Client: What chemical problem does this site on the thioredoxin domain-containing protein pose for an antibody Fv?

The target sequence is MPLIEKSYPAIMSAIKGSSLPKTSFLVFYSSIVDGKMWCPDCVDVEPSVREAFDGAEKPEAMLFYVGKKEEWRTPENVARVDWNVRGIPTVIKLEEGKETARVTETEILDKGKWQAFLKN

The starting design is VH: QVQLQESGPGLVAPSQSLSITCTVSGFSLTKDQVNWVRQPPGKGLEWLGMIHKEGWTYYNSALKSRLSISKDNSKSQVFLKMNSLHTDDTARYYCARAKRKKMDYWGQGTTLTVSS VL: DIVLTQSPASLSASVGETVTITCRASGNLKKLVAWYQQKQGKSPQLLVYYASNLADGVPSRFSGSGSGTQYSLKINSLQPEDFGSYYCQHPSSSSSTFGGGTKLEIK

The predicted pose of the binder on its target:
């Protein structure tokens, strides 16, 4: 499937409604400002994340933009409150809607750790 | 083959401004980031700042008021400017490519002497 | 800002010895640590990235390790070409920091 943005309600509905494949992923990025993500780390991992999830034969992944800098900084941000996301980029693996693993920038950039995370 | 080469004025008087050019080849400034690092004689490495592939700039907080980094993607050049030079700014100045948070290629460096 | 404290500042050793250089951080580096070698009069060269990965062409006698706030570079069976200065480094999204350096000299 193409890797496209989903709203937070759509993500939670998919998780609760059991409409996801057995294995699926959540991708947390900074929001787009002036045509590009404002977080340089998110920009740096984007090619690896796109290679992993963008395509008909790729695993199911849902993309969520956490907001502009000020929105990301608030402790009430849904990514922080509901998913304990403490840094971006973060990718969370779901098995039957439940988190089983997560990786951040360093693991995504490390090809061996990234491939191991995707396989599991 | 990735290469970086710094060129600068060599000798500058105090209170003047420094301008150093980093000319790169073997990679695109639209795909990889460039860092500036200096080394005073007999001392360690000091990070000065960087320019991201998207054009964002970041600076050493202690020097931020005096530094400016820019680039020309079409000319494969990155520019470092430093105002209000002191004799303490005497150092070898390097540019280095960063890819995936690694400074994997460095220029040979250019020496700046700030003579009182 | 993250501060990196490298130790020792200088070290004398003989060819064939094993040495360890440490880098202590003021905050969790999440293994975003690189090590550079600088020979006299030359530019720095990348040895290790992500705390423990060897850069291409670096001999296996070099190894990096660590987590959290403490990281090390180990050099087994020193060779004559290993003498010089060593620096740890932590990049972030908006900055970078180097340790103060370790000068490794021949005894």
């Amino acid at each position: 499937m193409p890797l496209i943005e989903k709203s937070y309600p759509a993500i939670m509905s998919a998780i609760k409604g059991s409409s996801l494949p057995k294995t699926s992923f959540l991708v947390f990025y900074s929001s787009i400002v002036d045509g590009k993500m404002w977080c340089p780390d998110c920009v740096d991992v984007e090619p690896s994340v796109r290679e992993a999830f963008d395509g008909a034969e790729k695993p199911e992944a849902m993309l969520f933009y956490v907001g502009k800098k000020e929105e990301w900084r608030t402790p009430e941000n849904v990514a922080r409150v509901d998913w304990n996301v403490r840094g971006i980029p973060t990718v969370i693996k779901l098995e039957e809607g439940k988190e089983t693993a997560r990786v951040t920038e360093t693991e995504i950039l490390d090809k061996g750790k990234w491939q191991a995370f995707l396989k599991n | 083959q990735v290469q970086l080469q710094e060129s600068g004025p060599g000798l500058v008087a105090p209170s003047q401004s420094l301008s150093i050019t980093c000319t790169v080849s073997g990679f695109s400034l639209t795909k990889d980031q460039v860092n500036w690092v200096r080394q005073p004689p007999g001392k360690g490495l000091e990070w000065l700042g960087m320019i991201h592939k998207e054009g964002w700039t970041y600076y050493n907080s202690a020097l931020k008021s005096r530094l400016s980094i820019s680039k020309d993607n079409s000319k494969s050049q990155v520019f470092l400017k430093m105002n209000s030079l002191h004799t303490d700014d005497t150092a070898r100045y390097y540019c280095a490519r960063a890819k995936r948070k690694k400074m994997d290629y460095w220029g040979q460096g250019t020496t700046l002497t700030v003579s009182s | 800002d993250i501060v990196l404290t490298q130790s020792p500042a200088s070290l004398s050793a003989s060819v064939g010895e094993t040495v360890t250089i440490t880098c202590r951080a003021s905050g969790n580096l999440k293994k975003l640590v690189a090590w550079y070698q600088q020979k006299q009069g030359k530019s720095p060269q990348l040895l290790v990235y992500y705390a423990s990965n060897l850069a291409d062409g670096v001999p296996s006698r070099f190894s990096g390790s660590g987590s959290g706030t403490q990281y090390s570079l180990k050099i087994n069976s020193l060779q004559p070409e290993d003498f010089g200065s060593y620096y740890c480094q932590h990049p972030s999204s908006s900055s970078s920091t180097f340790g103060g350096g370790t000068k490794l000299e021949i005894k």

Consultant: Its helices and loops mix acidic side chains with lysines and hydrophobic patches, so a binder has to cover greasy surface without burying charges unpaired. The starting design has no reliably modelled position on the target. Every structure here, and every verdict on binding, comes from computation rather than measurement. Numbering runs sequentially along each chain.

Client: What about light-chain asparagine 53 to threonine, with serine 93 to lysine?

Consultant: The pair is predicted to weaken binding. It shortens a polar side chain in CDR-L2 and adds charge to CDR-L3, but neither design docks reliably, so contacts cannot explain the result.

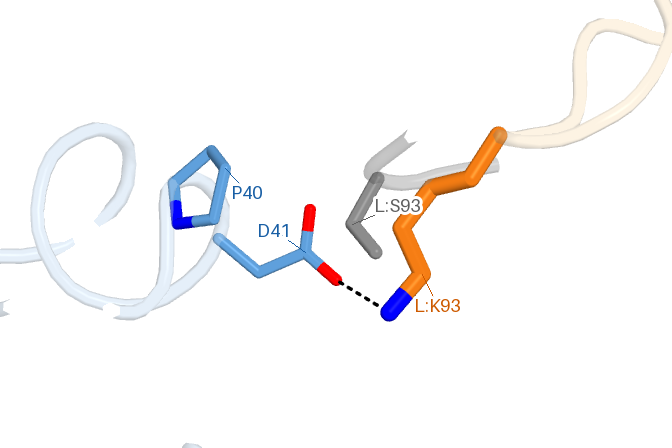
Light-chain serine 93 to lysine near target Pro40 and Asp41, with the old side chain gray, the new orange and target residues blue. These views use one predicted model apiece and draw its polar contacts as dashes; only those that persist from model to model count as bonds in the text.

Client: And light-chain lysine 30 to arginine?

Consultant: That is predicted to be harmful. CDR-L1 keeps its charge in a broader group, and placement stays uncertain.

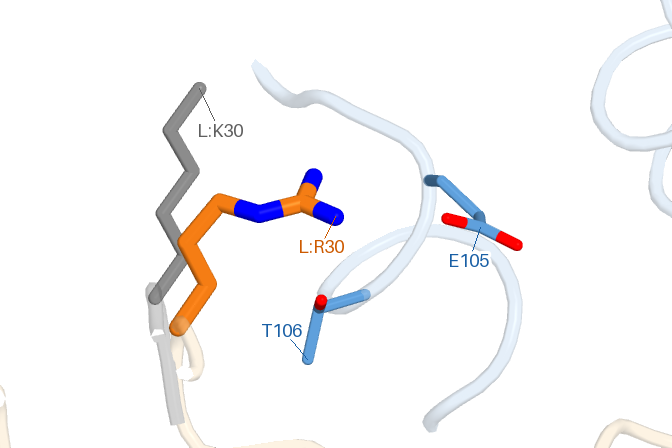
Light-chain lysine 30 to arginine, with target Glu105 and Thr106.

Client: Heavy-chain glutamate 54 to leucine, plus light-chain tyrosine 50 to tryptophan and serine 93 to glycine?

Consultant: Predicted binding diminishes. CDR-H2 loses an acid, CDR-L2 gains a larger ring and CDR-L3 loses a hydroxyl, with no dependable interface emerging.

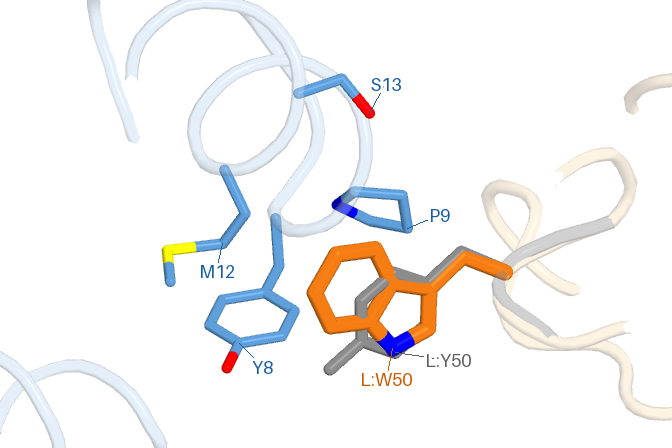
Light-chain tyrosine 50 to tryptophan, overlaid near target Tyr8, Pro9, Met12 and Ser13.

Client: Heavy-chain glutamate 54 to aspartate and arginine 100 to proline, with light-chain leucine 32 to phenylalanine?

Consultant: This mutant is also predicted to weaken binding. Proline constrains the CDR-H3 backbone, but without a trustworthy complex I cannot single it out.

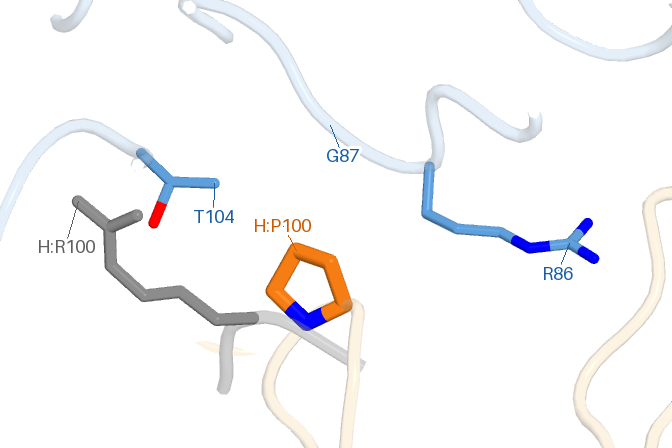
Heavy-chain arginine 100 to proline, overlaid near target Arg86, Gly87 and Thr104.

Client: Heavy-chain tryptophan 56 to asparagine, with light-chain tyrosine 50 to phenylalanine?

Consultant: Together they are predicted to be harmful. One removes a broad aromatic surface and the other a hydroxyl; where the antibody sits remains unclear.

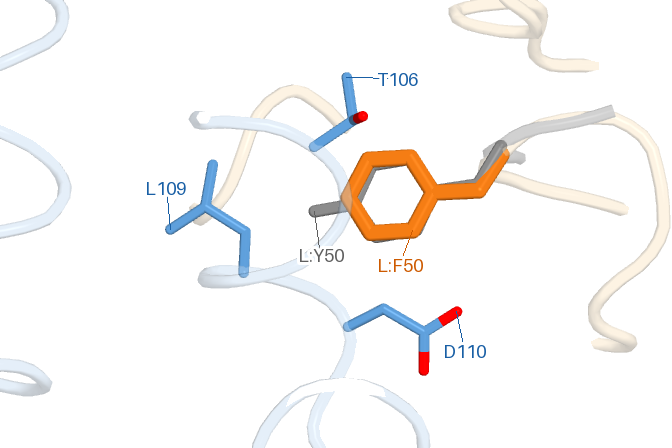
Light-chain tyrosine 50 to phenylalanine, with target Thr106, Leu109 and Asp110.

Client: Heavy-chain arginine 100 to leucine, alongside light-chain lysine 30 to arginine?

Consultant: These are predicted to diminish binding, again without settled contacts. The light-chain substitution is unfavorable alone, so this says little about the leucine.

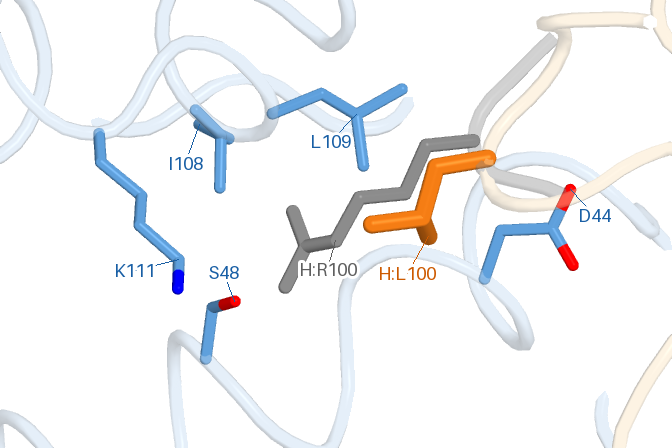
Heavy-chain arginine 100 to leucine, with target Asp44, Ser48, Leu109 and Lys111.

Client: Heavy-chain histidine 52 to arginine, glutamate 54 to glutamine and arginine 100 to lysine?

Consultant: The trio is predicted to weaken binding. CDR-H2 becomes more positive, which might seem to suit an acidic site, yet no clear docking follows.

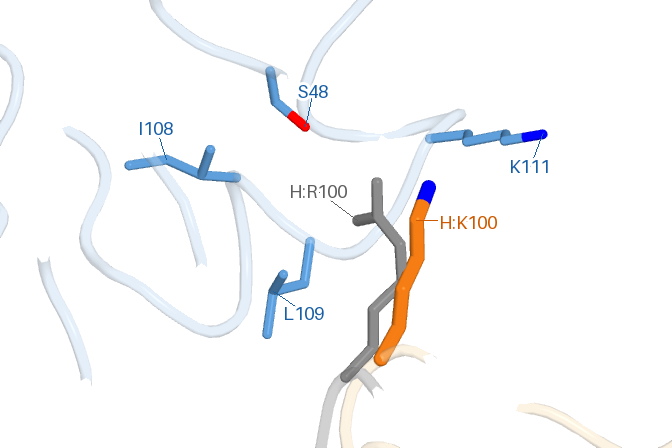
Heavy-chain arginine 100 to lysine, with target Ser48, Leu109 and Lys111.

Client: Heavy-chain lysine 53 to proline, with light-chain leucine 32 to phenylalanine?

Consultant: That combination is predicted to be harmful. It restricts CDR-H2 and adds bulk to CDR-L1, leaving placement unresolved. The starting sequence remains the working design.

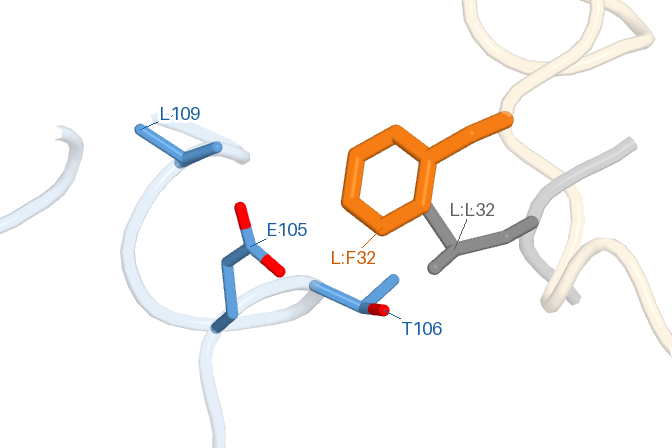
Light-chain leucine 32 to phenylalanine, with target Glu105, Thr106 and Leu109.

Client: What about heavy-chain lysine 53 to arginine?

Consultant: It is predicted to strengthen binding, and becomes the working design. A credible complex now appears, with heavy-chain Lys101 among the target's acids and light-chain Tyr50 against target Leu109. The arginine itself only grazes target Val43, Asp44 and Pro47, so its own contacts hardly explain the gain.

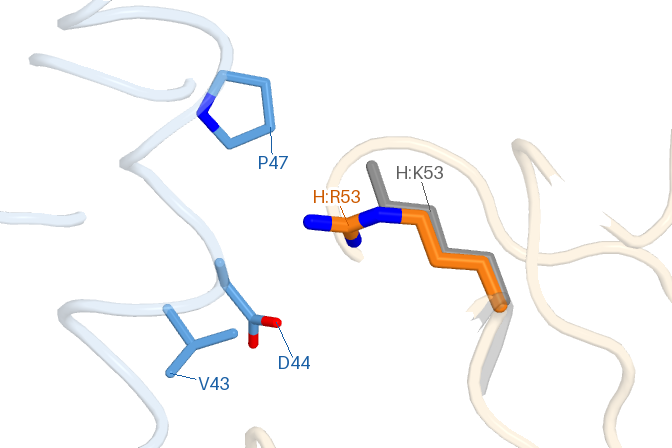
Heavy-chain lysine 53 to arginine, overlaid near target Val43, Asp44 and Pro47.

Client: Heavy-chain arginine 100 to tyrosine and lysine 101 to arginine, with light-chain tyrosine 50 to isoleucine?

Consultant: This is predicted to diminish binding sharply. In the working design, heavy-chain Arg100 hydrogen-bonds to target Ser48 and the Leu109 backbone, while heavy-chain Lys101 forms salt bridges with target Asp41, Asp44 and Glu105. Light-chain Tyr50 rests against target Thr106, Leu109 and Asp110. The mutant disturbs all three anchors and no longer docks reliably.

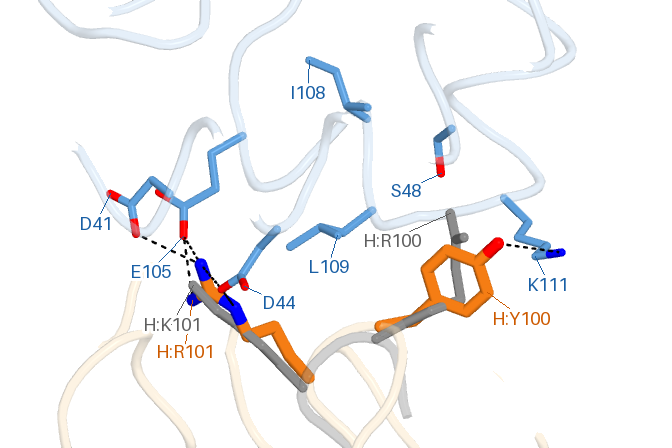
Heavy-chain lysine 101 to arginine and arginine 100 to tyrosine, with target Asp41, Asp44, Ser48, Glu105 and Leu109.

Client: Heavy-chain arginine 100 to alanine, with light-chain lysine 31 to asparagine and leucine 32 to phenylalanine?

Consultant: They are predicted to be very harmful, and placement becomes uncertain. Alanine is probably too short to cover target Leu109 as the arginine does. However, light-chain Leu32 lies against target Thr106, which light-chain Lys31 merely brushes, and a ring there might fit poorly too.

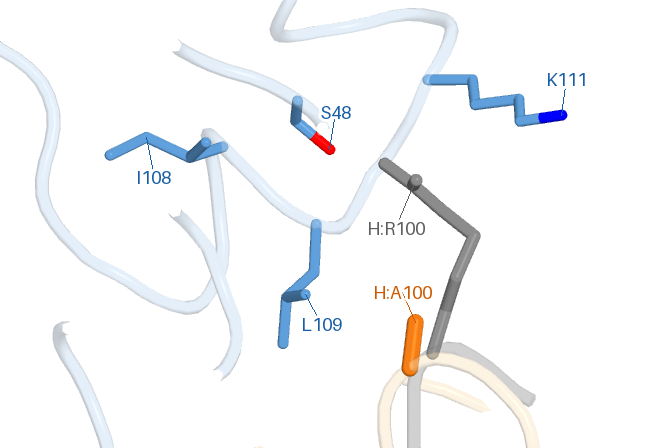
Heavy-chain arginine 100 to alanine, overlaid near target Ser48, Leu109 and Lys111.

Client: Heavy-chain lysine 101 to isoleucine, with light-chain lysine 31 to tryptophan and serine 93 to asparagine?

Consultant: Predicted binding weakens greatly, and the defined interface dissolves. Isoleucine cannot pair with the three target acids. Light-chain Ser93 also matters potentially, since it sits against target Pro40 and hydrogen-bonds to Asp41 and Asp44, where asparagine needs more room. The tryptophan adds bulk at a marginal contact.

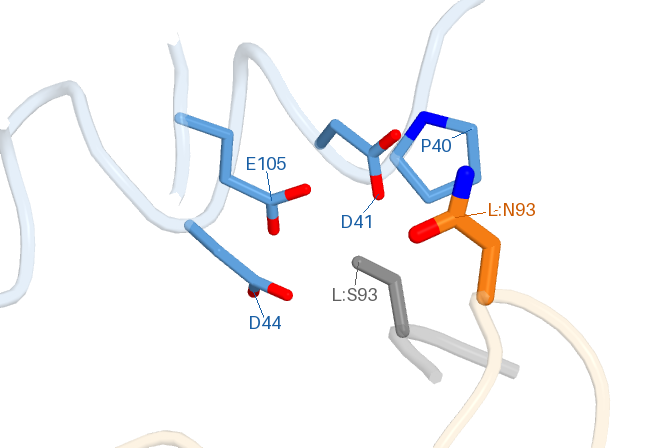
Light-chain serine 93 to asparagine, overlaid near target Pro40, Asp41, Asp44 and Glu105.

Client: And heavy-chain arginine 100 to tyrosine by itself?

Consultant: Even alone, it is predicted to be severely harmful. It removes a like charge near target Lys111, but gives up the arginine's hydrogen bonds and packing, and the complex becomes uncertain. Perhaps a rigid ring fits badly beside target Leu109. The earlier mutant containing this tyrosine therefore tells us little about its other two substitutions.

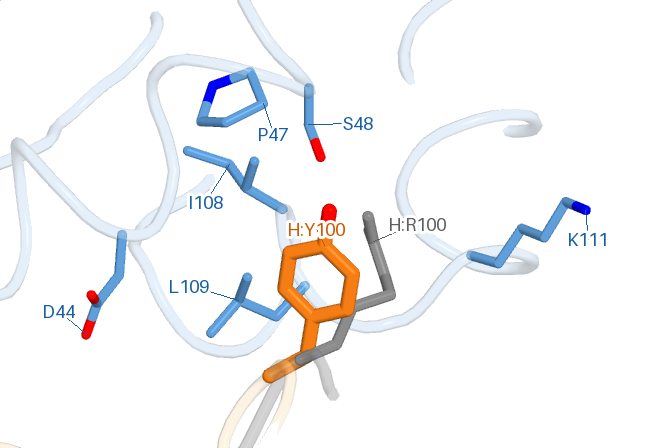
Heavy-chain arginine 100 to tyrosine, with target Asp44, Ser48, Leu109 and Lys111.

Client: Heavy-chain arginine 53 to threonine, with light-chain lysine 31 to asparagine?

Consultant: This pair is predicted to boost binding greatly, and both carry into the working design. The threonine has no lasting target contact, and the asparagine only skims target Thr106 and Lys113. New contacts arise elsewhere: heavy-chain Gln33 hydrogen-bonds to target Asp44, heavy-chain His52 meets target Val43, and the heavy-chain Glu54 backbone hydrogen-bonds to target Lys36. The heavy chain may be settling closer, and removing a positive charge near target Lys113 may help, but neither substitution is isolated.

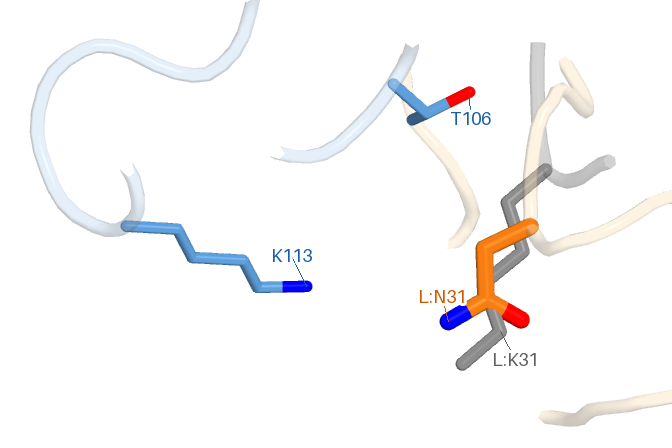
Light-chain lysine 31 to asparagine, with target Thr106 and Lys113.

Client: Heavy-chain glutamine 33 to aspartate, threonine 53 to arginine and arginine 100 to leucine?

Consultant: The set is predicted to be helpful, and all three are kept. The restored Arg53 now forms a salt bridge with target Asp44, while Asp33 in CDR-H1 gives up the glutamine's hydrogen bond to it. Leu100 trades the arginine's hydrogen bonds for packing against target Asp44 and Leu109, suggesting that nonpolar coverage can suffice there. Heavy-chain His52 loses target Val43, heavy-chain Lys101 loses target Leu109, and light-chain Asn53 loses a hydrogen bond to target Asp110. The gain belongs to the combination.

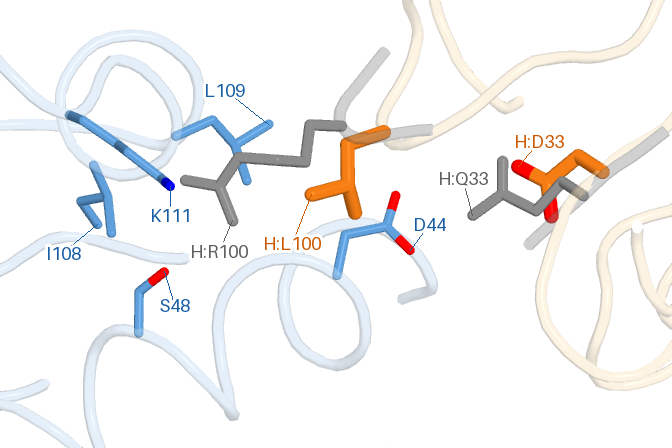
Heavy-chain arginine 100 to leucine and glutamine 33 to aspartate, with target Asp44, Ser48, Leu109 and Lys111.

Client: Heavy-chain lysine 101 to leucine, with light-chain tyrosine 50 to isoleucine and serine 52 to tryptophan?

Consultant: That mutant is predicted to weaken binding drastically, leaving no dependable complex. Leucine cannot make the lysine's three salt bridges, and isoleucine lacks the flat face that tyrosine lays over target Thr106, Leu109 and Asp110. Either loss could explain it. Light-chain Ser52 has no persistent target contact to lose, though tryptophan's bulk could interfere.

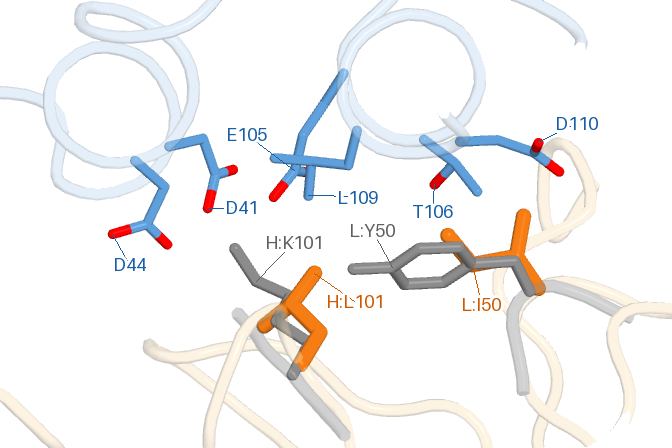
Heavy-chain lysine 101 to leucine and light-chain tyrosine 50 to isoleucine, overlaid near target Asp41, Asp44, Glu105, Thr106, Leu109 and Asp110.

Client: Which design comes out best overall?

Consultant: The one with heavy-chain Asp33, Arg53 and Leu100 and light-chain Asn31. It has a confidently modelled interface and is predicted to bind far more strongly than the start.

Its sequence is VH: QVQLQESGPGLVAPSQSLSITCTVSGFSLTKDDVNWVRQPPGKGLEWLGMIHREGWTYYNSALKSRLSISKDNSKSQVFLKMNSLHTDDTARYYCARAKLKKMDYWGQGTTLTVSS VL: DIVLTQSPASLSASVGETVTITCRASGNLKNLVAWYQQKQGKSPQLLVYYASNLADGVPSRFSGSGSGTQYSLKINSLQPEDFGSYYCQHPSSSSSTFGGGTKLEIK

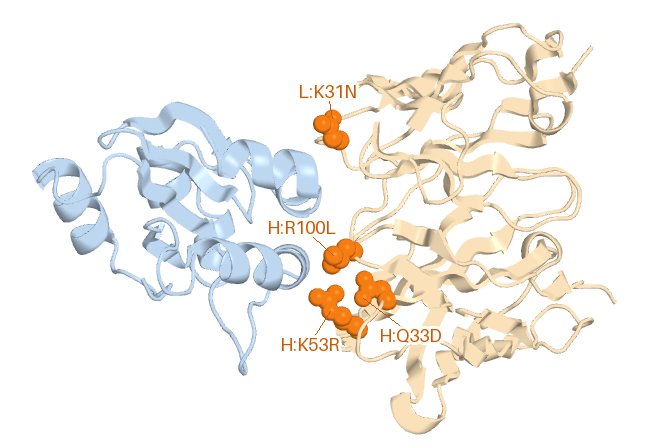
The final complex, with the target pale blue, the binder pale orange and side chains differing from the start as orange spheres.

Client: So what does this target want from a binder?

Consultant: The predictions favor precisely placed positive charge: heavy-chain Lys101 among target Asp41, Asp44 and Glu105, and heavy-chain Arg53 beside Asp44. Hydrogen bonds supplement these, from heavy-chain His52 to target Asp44 and from small, polar light-chain Ser93 to target Asp41. Heavy-chain Glu54 supplies an acid for target Lys36.

Around the charges, they favor aromatic and aliphatic cover. Heavy-chain Trp56 lies over target Lys36, Pro40 and Val43, and heavy-chain Tyr58 over Pro40. Heavy-chain Leu100 and light-chain Tyr50 share target Leu109, while the light-chain Lys30 backbone hydrogen-bonds to target Thr106.

They disfavor tyrosine at heavy-chain 100 and, in the starting design, arginine at light-chain 30. Replacing heavy-chain Lys101, light-chain Tyr50 or light-chain Ser93 also looks risky, although that evidence comes only from combined substitutions.